# Design review: a minibinder against a HutD-family protein

The target was a HutD-family protein from Alphaproteobacteria.

Target sequence: MGHIEVLRAADRVAMPWKNGGGITHEIAIFPADAGMDDFLWRLSMAEVAAPGPFSAFSGIDRILAVLDGTLHLSGDTIGDIFITPQSTPCAFPGDAAVIGQPIGGPVLDLNAMVRTGAYRAEMRHLAPSDHRVGAPSAAFVALGPVRCEADGIVETLDRLDCLLLEDVMTISFTGTANALLVRFLPA

Starting binder: MLTFKINDDGELLVYDEDGNLIKTLAHHGSSRRDRRPGSPARRRWEERQIRVLARRHREGAQAPQ

Predicted starting complex, target first:
């Protein structure tokens, strides 16, 4: 029997960046008492309001999806890419030197980080249907109002609310909005 | 070290080392049952808030993502 935790967007603590260029909202971190130096995986949303460098994280792999706006990522490793809400999530090494630039207004993104060698992350868009979770730990991120069911538990989520799924086999949802599924897979 | 209290309205109060109230947080649970003090959903929310705020306080200002 699995475990489900509802993580409401309104319950997140906004953490403005020192440089004033954005805000991070942590969704979940594992282990729960970990910090930036010892987490095995972490999921967060960020509001990017100004151009600037991403922080470098040695020993970390990243996947980034854009939820609102258009984000230009540039750097020697990553090249030049533009990510929109319709783009496939972008994976890159955490120690890559990357500049992020919001295009035409502020950007909201979803960022999954994993400790290289301990976990792999996957991130994919889901349409309303029945889906296999496919990982022992995963997060279901609502992109609009949806009604979800997993392990006989029904929840309604608004945009940007999440379900944290532990040892859950399937998730089903209905509504007019899509979702993102983030999987954290032991490596 | 921050300190934390729950008031009669179920809000989480956050105090700094000098005893000043610096933040008040309300749980946005989906139902009256989930918002009740002592419920499992309420306890998980409290624990998560305390953990996140304590870590942020210990670490200081945030680096960009």
């Amino acid at each position: 029997m699995g475990h489900i935790e509802v993580l409401r967007a309104a319950d997140r603590v906004a953490m403005p960046w020192k440089n004033g260029g954005g805000i991070t909202h942590e969704i979940a971190i594992f282990p729960a008492d970990a910090g930036m130096d010892d987490f095995l995986w972490r999921l967060s949303m960020a509001e990017v309001a100004a151009p600037g460098p991403f922080s470098a994280f040695s020993g970390i792999d990243r996947i980034l999806a854009v939820l609102d706006g258009t984000l230009h990522l540039s750097g020697d490793t990553i090249g030049d890419i533009f990510i929109t809400p319709q783009s496939t999530p972008c994976a890159f090494p955490g120690d890559a030197a990357v500049i992020g630039q919001p295009i035409g207004g502020p950007v909201l993104d979803l960022n999954a980080m994993v400790r290289t060698g301990a976990y792999r992350a996957e991130m994919r868009h889901l349409a309303p249907s029945d889906h296999r979770v496919g990982a022992p730990s995963a997060a279901f991120v609502a992109l609009g109002p949806v009604r979800c069911e997993a392990d006989g538990i029904v929840e309604t989520l608004d945009r940007l609310d999440c379900l944290l799924l532990e040892d859950v086999m399937t998730i089903s949802f209905t509504g007019t909005a899509n979702a993102l599924l983030v999987r954290f897979l032991p490596a | 070290m921050l300190t934390f209290k729950i008031n009669d309205d179920g809000e989480l109060l956050v105090y700094d080392e000098d005893g000043n109230l610096i933040k008040t947080l309300a749980h946005h649970g989906s139902s009256r049952r989930d918002r009740r003090p002592g419920s499992p959903a309420r306890r998980r929310w409290e624990e998560r808030q305390i953990r996140v705020l304590a870590r942020r306080h210990r670490e200081g200002a945030q680096a960009p993502q």

All structures and binding effects below were computed and would need confirming by experiment.

## 1. H27N

The H27N form was predicted to grip the target about as tightly as the starting design, which remained the incumbent. Binder loop residue His27 only grazed target Asp11, and asparagine made no lasting contact, suggesting that this position contributed little.

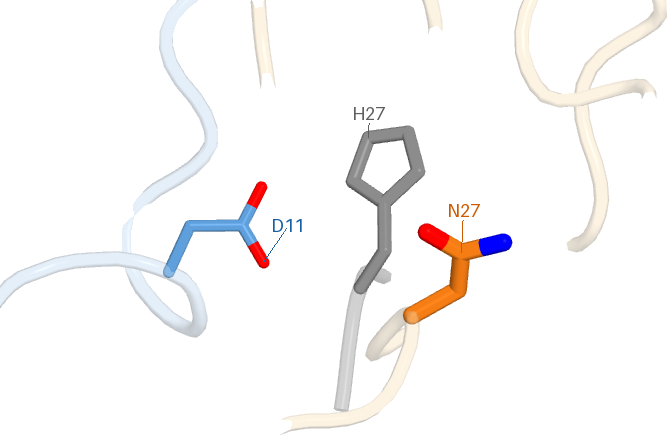
H27N near target Asp11, with the old side chain gray, the new one orange and target residues blue. In every panel, a dashed line is a polar contact in that particular model; the text follows the consensus of the predictions, so the two can differ.

## 2. S30V + R51Y + E59T

The S30V + R51Y + E59T mutant was expected to bind far less avidly than the incumbent. Binder Ser30 had hydrogen-bonded to target Arg8, and binder Arg51 to the backbone of target Ala32. Valine lacks serine's hydroxyl, but the mutant could not be placed reliably, and no single change could be blamed.

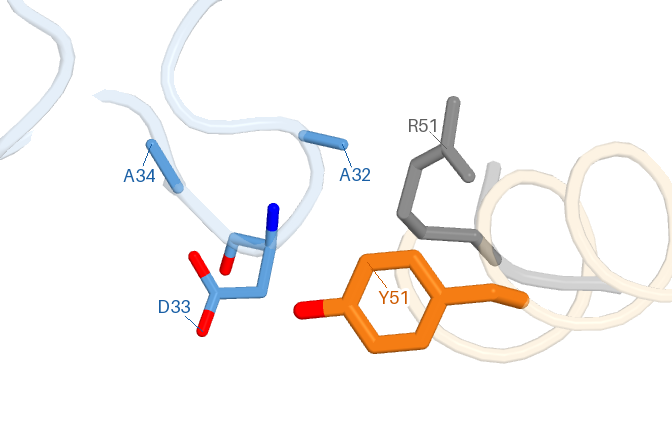
R51Y beside target Ala32, Asp33 and Ala34.

## 3. R48Q + L53Y

Binding was modelled for R48Q + L53Y, and the result was a loss relative to the incumbent. In the binder's helix, Arg48 had formed a salt bridge with target Glu5, while Leu53 rested on target Val13. Lost charge or added bulk may have hurt, but no dependable pose emerged to distinguish them.

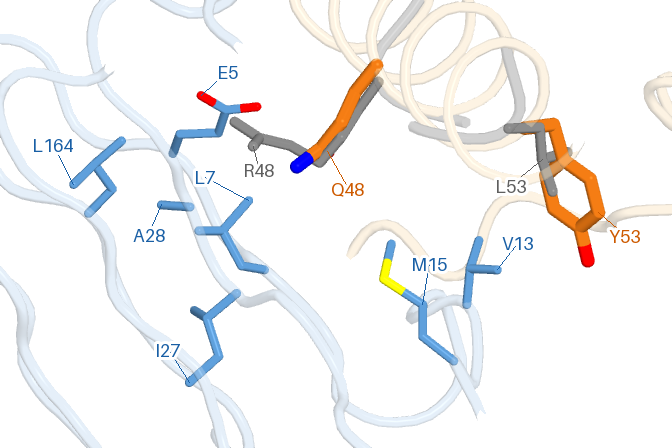
R48Q + L53Y with target Glu5, Leu7 and Val13.

## 4. H28W

For H28W, the predicted verdict was a loss. Binder His28 had lain against target Ala10 and hydrogen-bonded to target Asp11 through both backbone and side chain. The larger indole may not have fitted that arrangement, although the mutant's placement was uncertain.

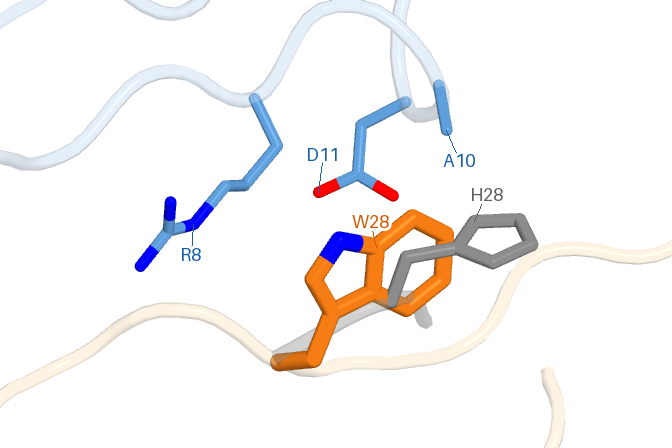
H28W with target Arg8, Ala10 and Asp11.

## 5. E59Q

The E59Q form was predicted to grip less tightly than the incumbent. Binder Glu59, in the helix, had only brushed target Gly35 and Met36, and the mutant gave no trustworthy pose. The contacts did not explain the loss.

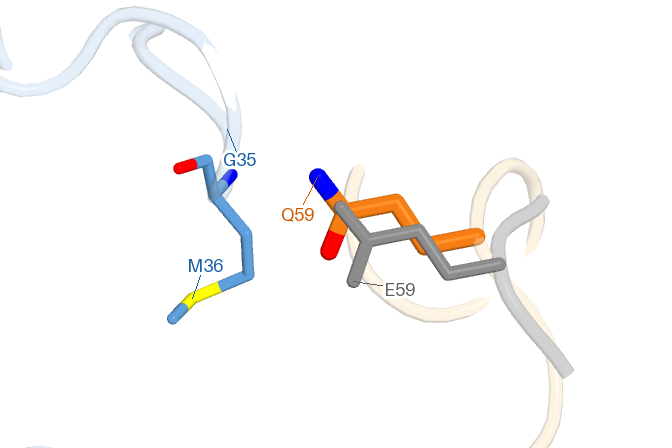
E59Q near target Gly35 and Met36.

## 6. A61P

The A61P mutant was expected to bind more avidly and became the incumbent. Like alanine, binder Pro61 leaned on target Lys18, while binder Gln65 lost its backbone hydrogen bond with target Ser55. Proline restricts backbone motion, so it may have helped by stiffening the binder's tail.

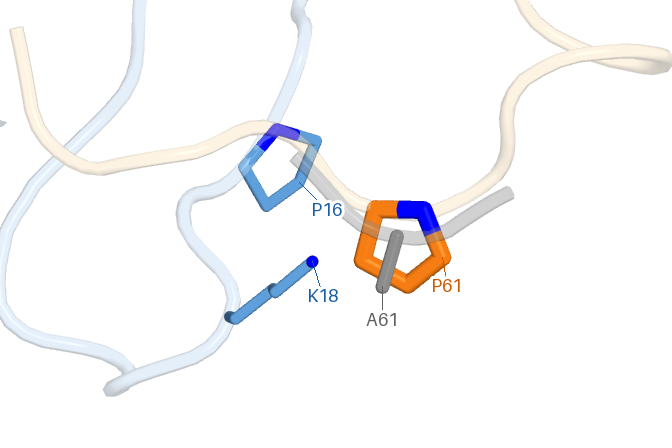
A61P beside target Pro16 and Lys18.

## 7. W45F

Modelled binding for W45F was roughly level with the incumbent's, so the change was not kept. Binder Phe45 still sat against target Asp11 but lacked tryptophan's hydrogen bond to it. That bond may have been dispensable, or offset by contacts that shifted elsewhere.

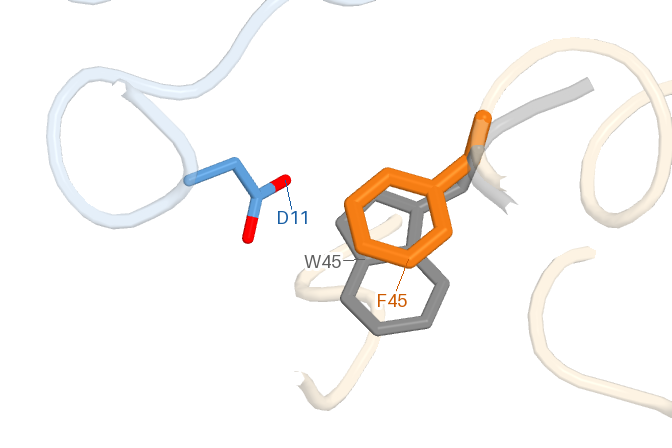
W45F against target Asp11.

## 8. H28F

The computed verdict on H28F was a loss. Binder Phe28 gave up histidine's contact with target Ala10 and both hydrogen bonds to Asp11, merely skimming target Val6 and Arg8. Together with H28W, this suggested that aromatic bulk could not replace a small, polar ring.

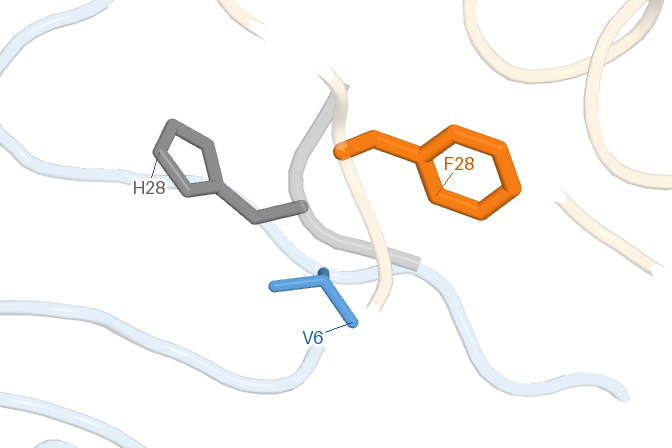
H28F near target Val6, with the old binder laid onto the new pose.

## 9. S30Y + Q62V + P64L

The S30Y + Q62V + P64L form was predicted to grip far less tightly. In the incumbent, Ser30 hydrogen-bonded to target Arg8 and Glu155, Gln62 paired backbones with target Pro16 and Lys18, and Pro64 lay on target Trp17. Both binder loops may have been disturbed, but the pose was unresolved and the changes could not be separated.

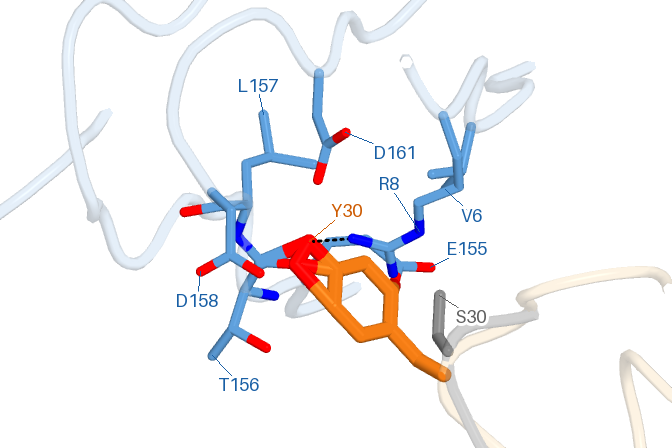
S30Y among target residues including Val6, Arg8 and Glu155.

## 10. Q65N

The Q65N mutant was expected to bind more avidly and replaced the incumbent. Binder Gln65 had hydrogen-bonded to target Thr24. Asn65 instead nestled against target Trp17 and Phe54, hydrogen-bonded to Asp109, and took over the backbone pairing with target Ser55 from binder Pro64. An amide shorter by one carbon apparently fitted this site better.

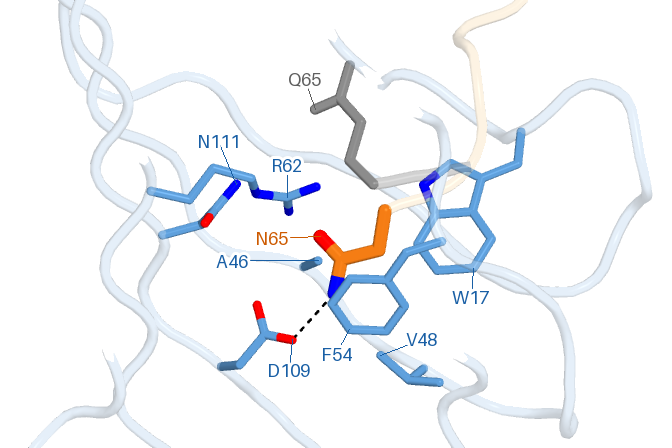
Q65N with target Trp17, Phe54, Arg62 and Asp109.

## 11. H28Y + R56K + Q62K

Binding was computed for H28Y + R56K + Q62K, and the result was a large loss. Binder Tyr28 still touched target Ala10 and Asp11 but made neither of histidine's hydrogen bonds. Binder Lys56 preserved arginine's contacts, while binder Lys62 lost only target Trp17. The earlier His28 mutants made H28Y the likeliest cause, though it was not isolated.

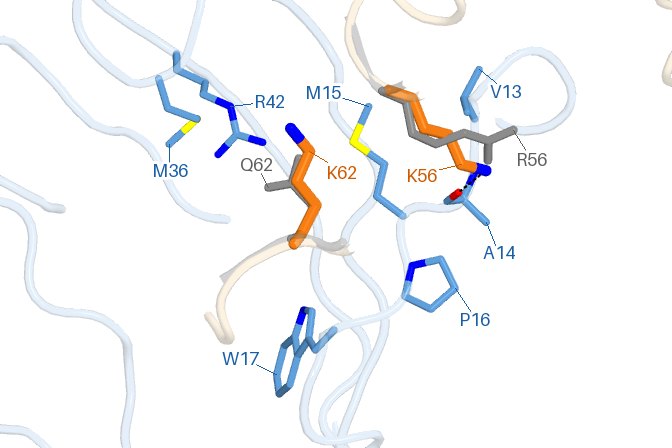
R56K + Q62K along target Val13 to Trp17.

## 12. Q49K

Q49K drew a predicted verdict of loss. Binder Lys49 kept glutamine's hydrogen bond to the backbone of target Asp11 and added packing there. With only small shifts in the binder's tail besides, the contacts offered no clear explanation.

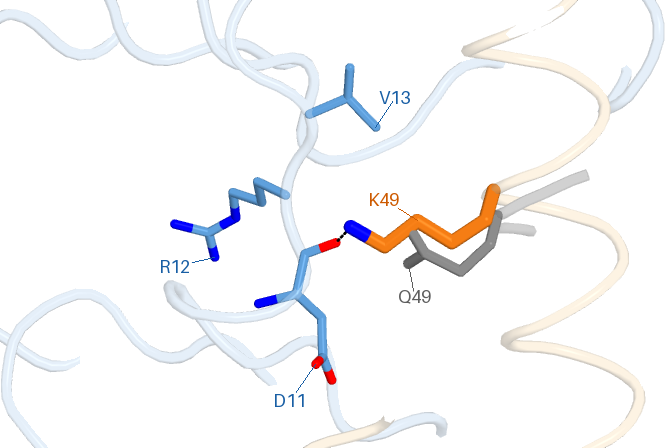
Q49K beside target Asp11, Arg12 and Val13.

## 13. R48I

The R48I form was modelled as gripping less tightly than the incumbent. Binder Ile48 lost the salt bridge to target Glu5 and scarcely reached Leu7, and binder His28 let go of target Ala10 and Asp11. New contacts farther along the helix did not compensate, suggesting that arginine's reach and charge anchored this end of the interface.

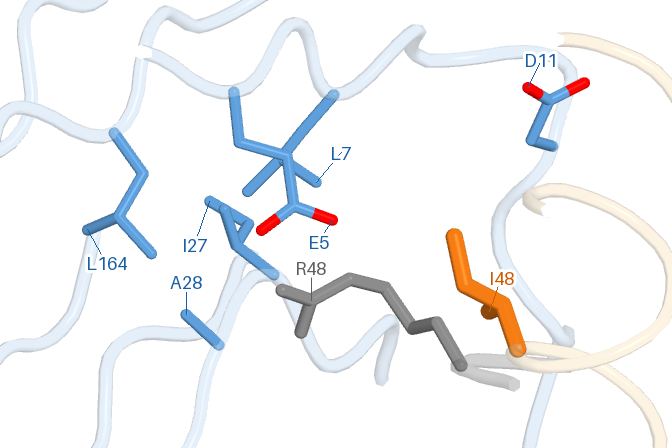
R48I with target Glu5, Leu7 and Asp11.

## 14. A63E

The A63E mutant was expected to bind much as the incumbent did and was set aside. Binder Ala63 had hardly met the target, whereas Glu63 formed a salt bridge with target Lys18. The cost of drawing both charges out of water may have cancelled the benefit.

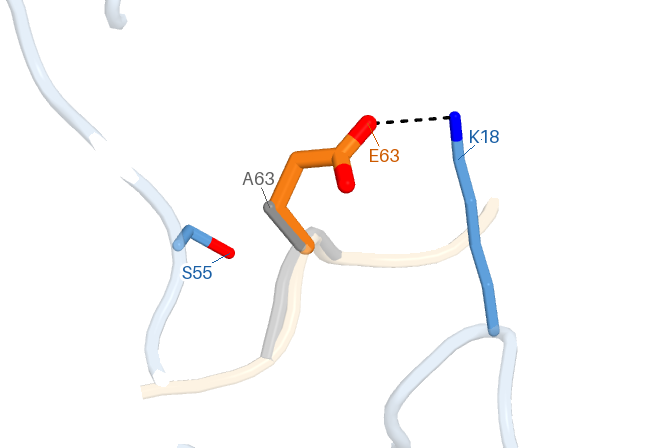
A63E near target Lys18 and Ser55.

## 15. T24A + V52L + Q62P

Modelled binding for T24A + V52L + Q62P showed a gain, and all three changes were carried forward. Binder Leu52 extended valine's contact with target Val13 to Met15 and Glu26. Binder Pro62 lost target Trp17 and traded a backbone hydrogen bond with target Pro16 for packing, keeping the bond to Lys18. Binder position 24 made no stable contact either way. Broader nonpolar contact plausibly helped, but no change was tested alone.

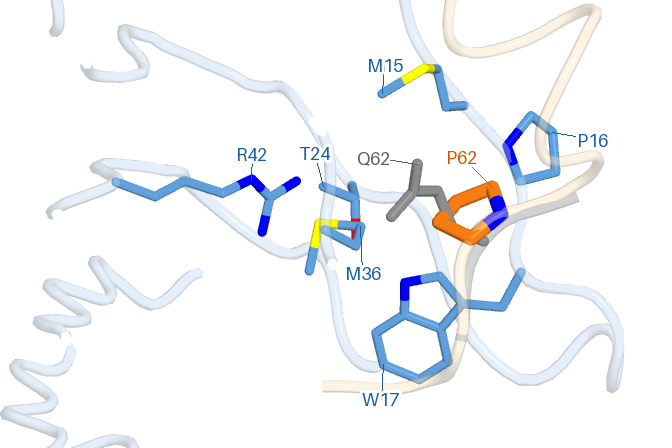
Q62P against target Met15, Pro16 and Trp17.

## 16. K23R + R56L

The computed verdict on K23R + R56L was a gain, and both changes were kept. On a binder strand, Lys23 had rested on target Val13, which Arg23 only grazed. Binder Leu56 retained arginine's contact with target Met15. Leucine may have suited that nonpolar neighbour better, but the contacts did not settle which change helped.

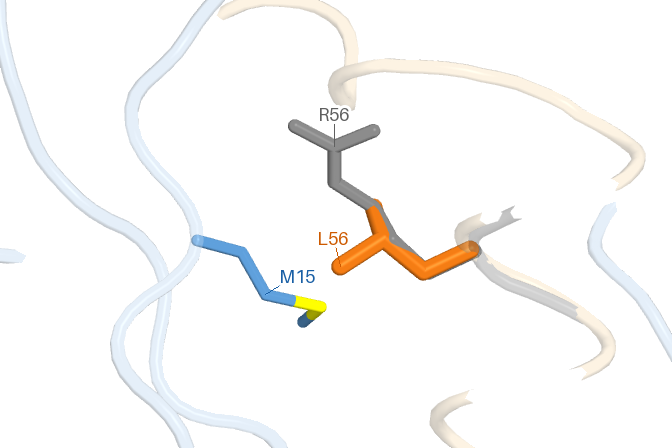
R56L against target Met15.

## The final design and what the target wanted

The last incumbent, K23R + T24A + V52L + R56L + A61P + Q62P + Q65N, was the best overall. It was predicted to bind far better than the start, with a confidently modelled interface.

Final binder: MLTFKINDDGELLVYDEDGNLIRALAHHGSSRRDRRPGSPARRRWEERQIRLLARLHREGPPAPN

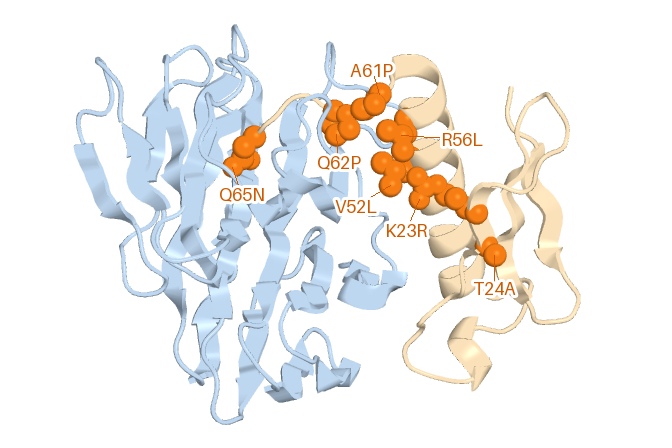
The final complex, with the target pale blue, the binder pale orange and side chains that differ from the start as orange spheres.

The predictions favored two polar anchors on the binder: histidine at 28, hydrogen-bonded to target Asp11, and arginine at 48, paired with target Glu5. Along the helix, the favored design placed leucines at 52, 53 and 56 over target Val13 and Met15. In the tail, it had prolines at 61, 62 and 64 along target Met15 to Lys18, and a short amide at 65 reaching target Trp17, Phe54 and Asp109.

The predictions argued against larger aromatics at binder position 28, uncharged replacements for Arg48, lysine at 49 and glutamine at 59. Binder Ser30, Arg51, Leu53 and Pro64 also looked worth keeping, although they were replaced only in combined mutants.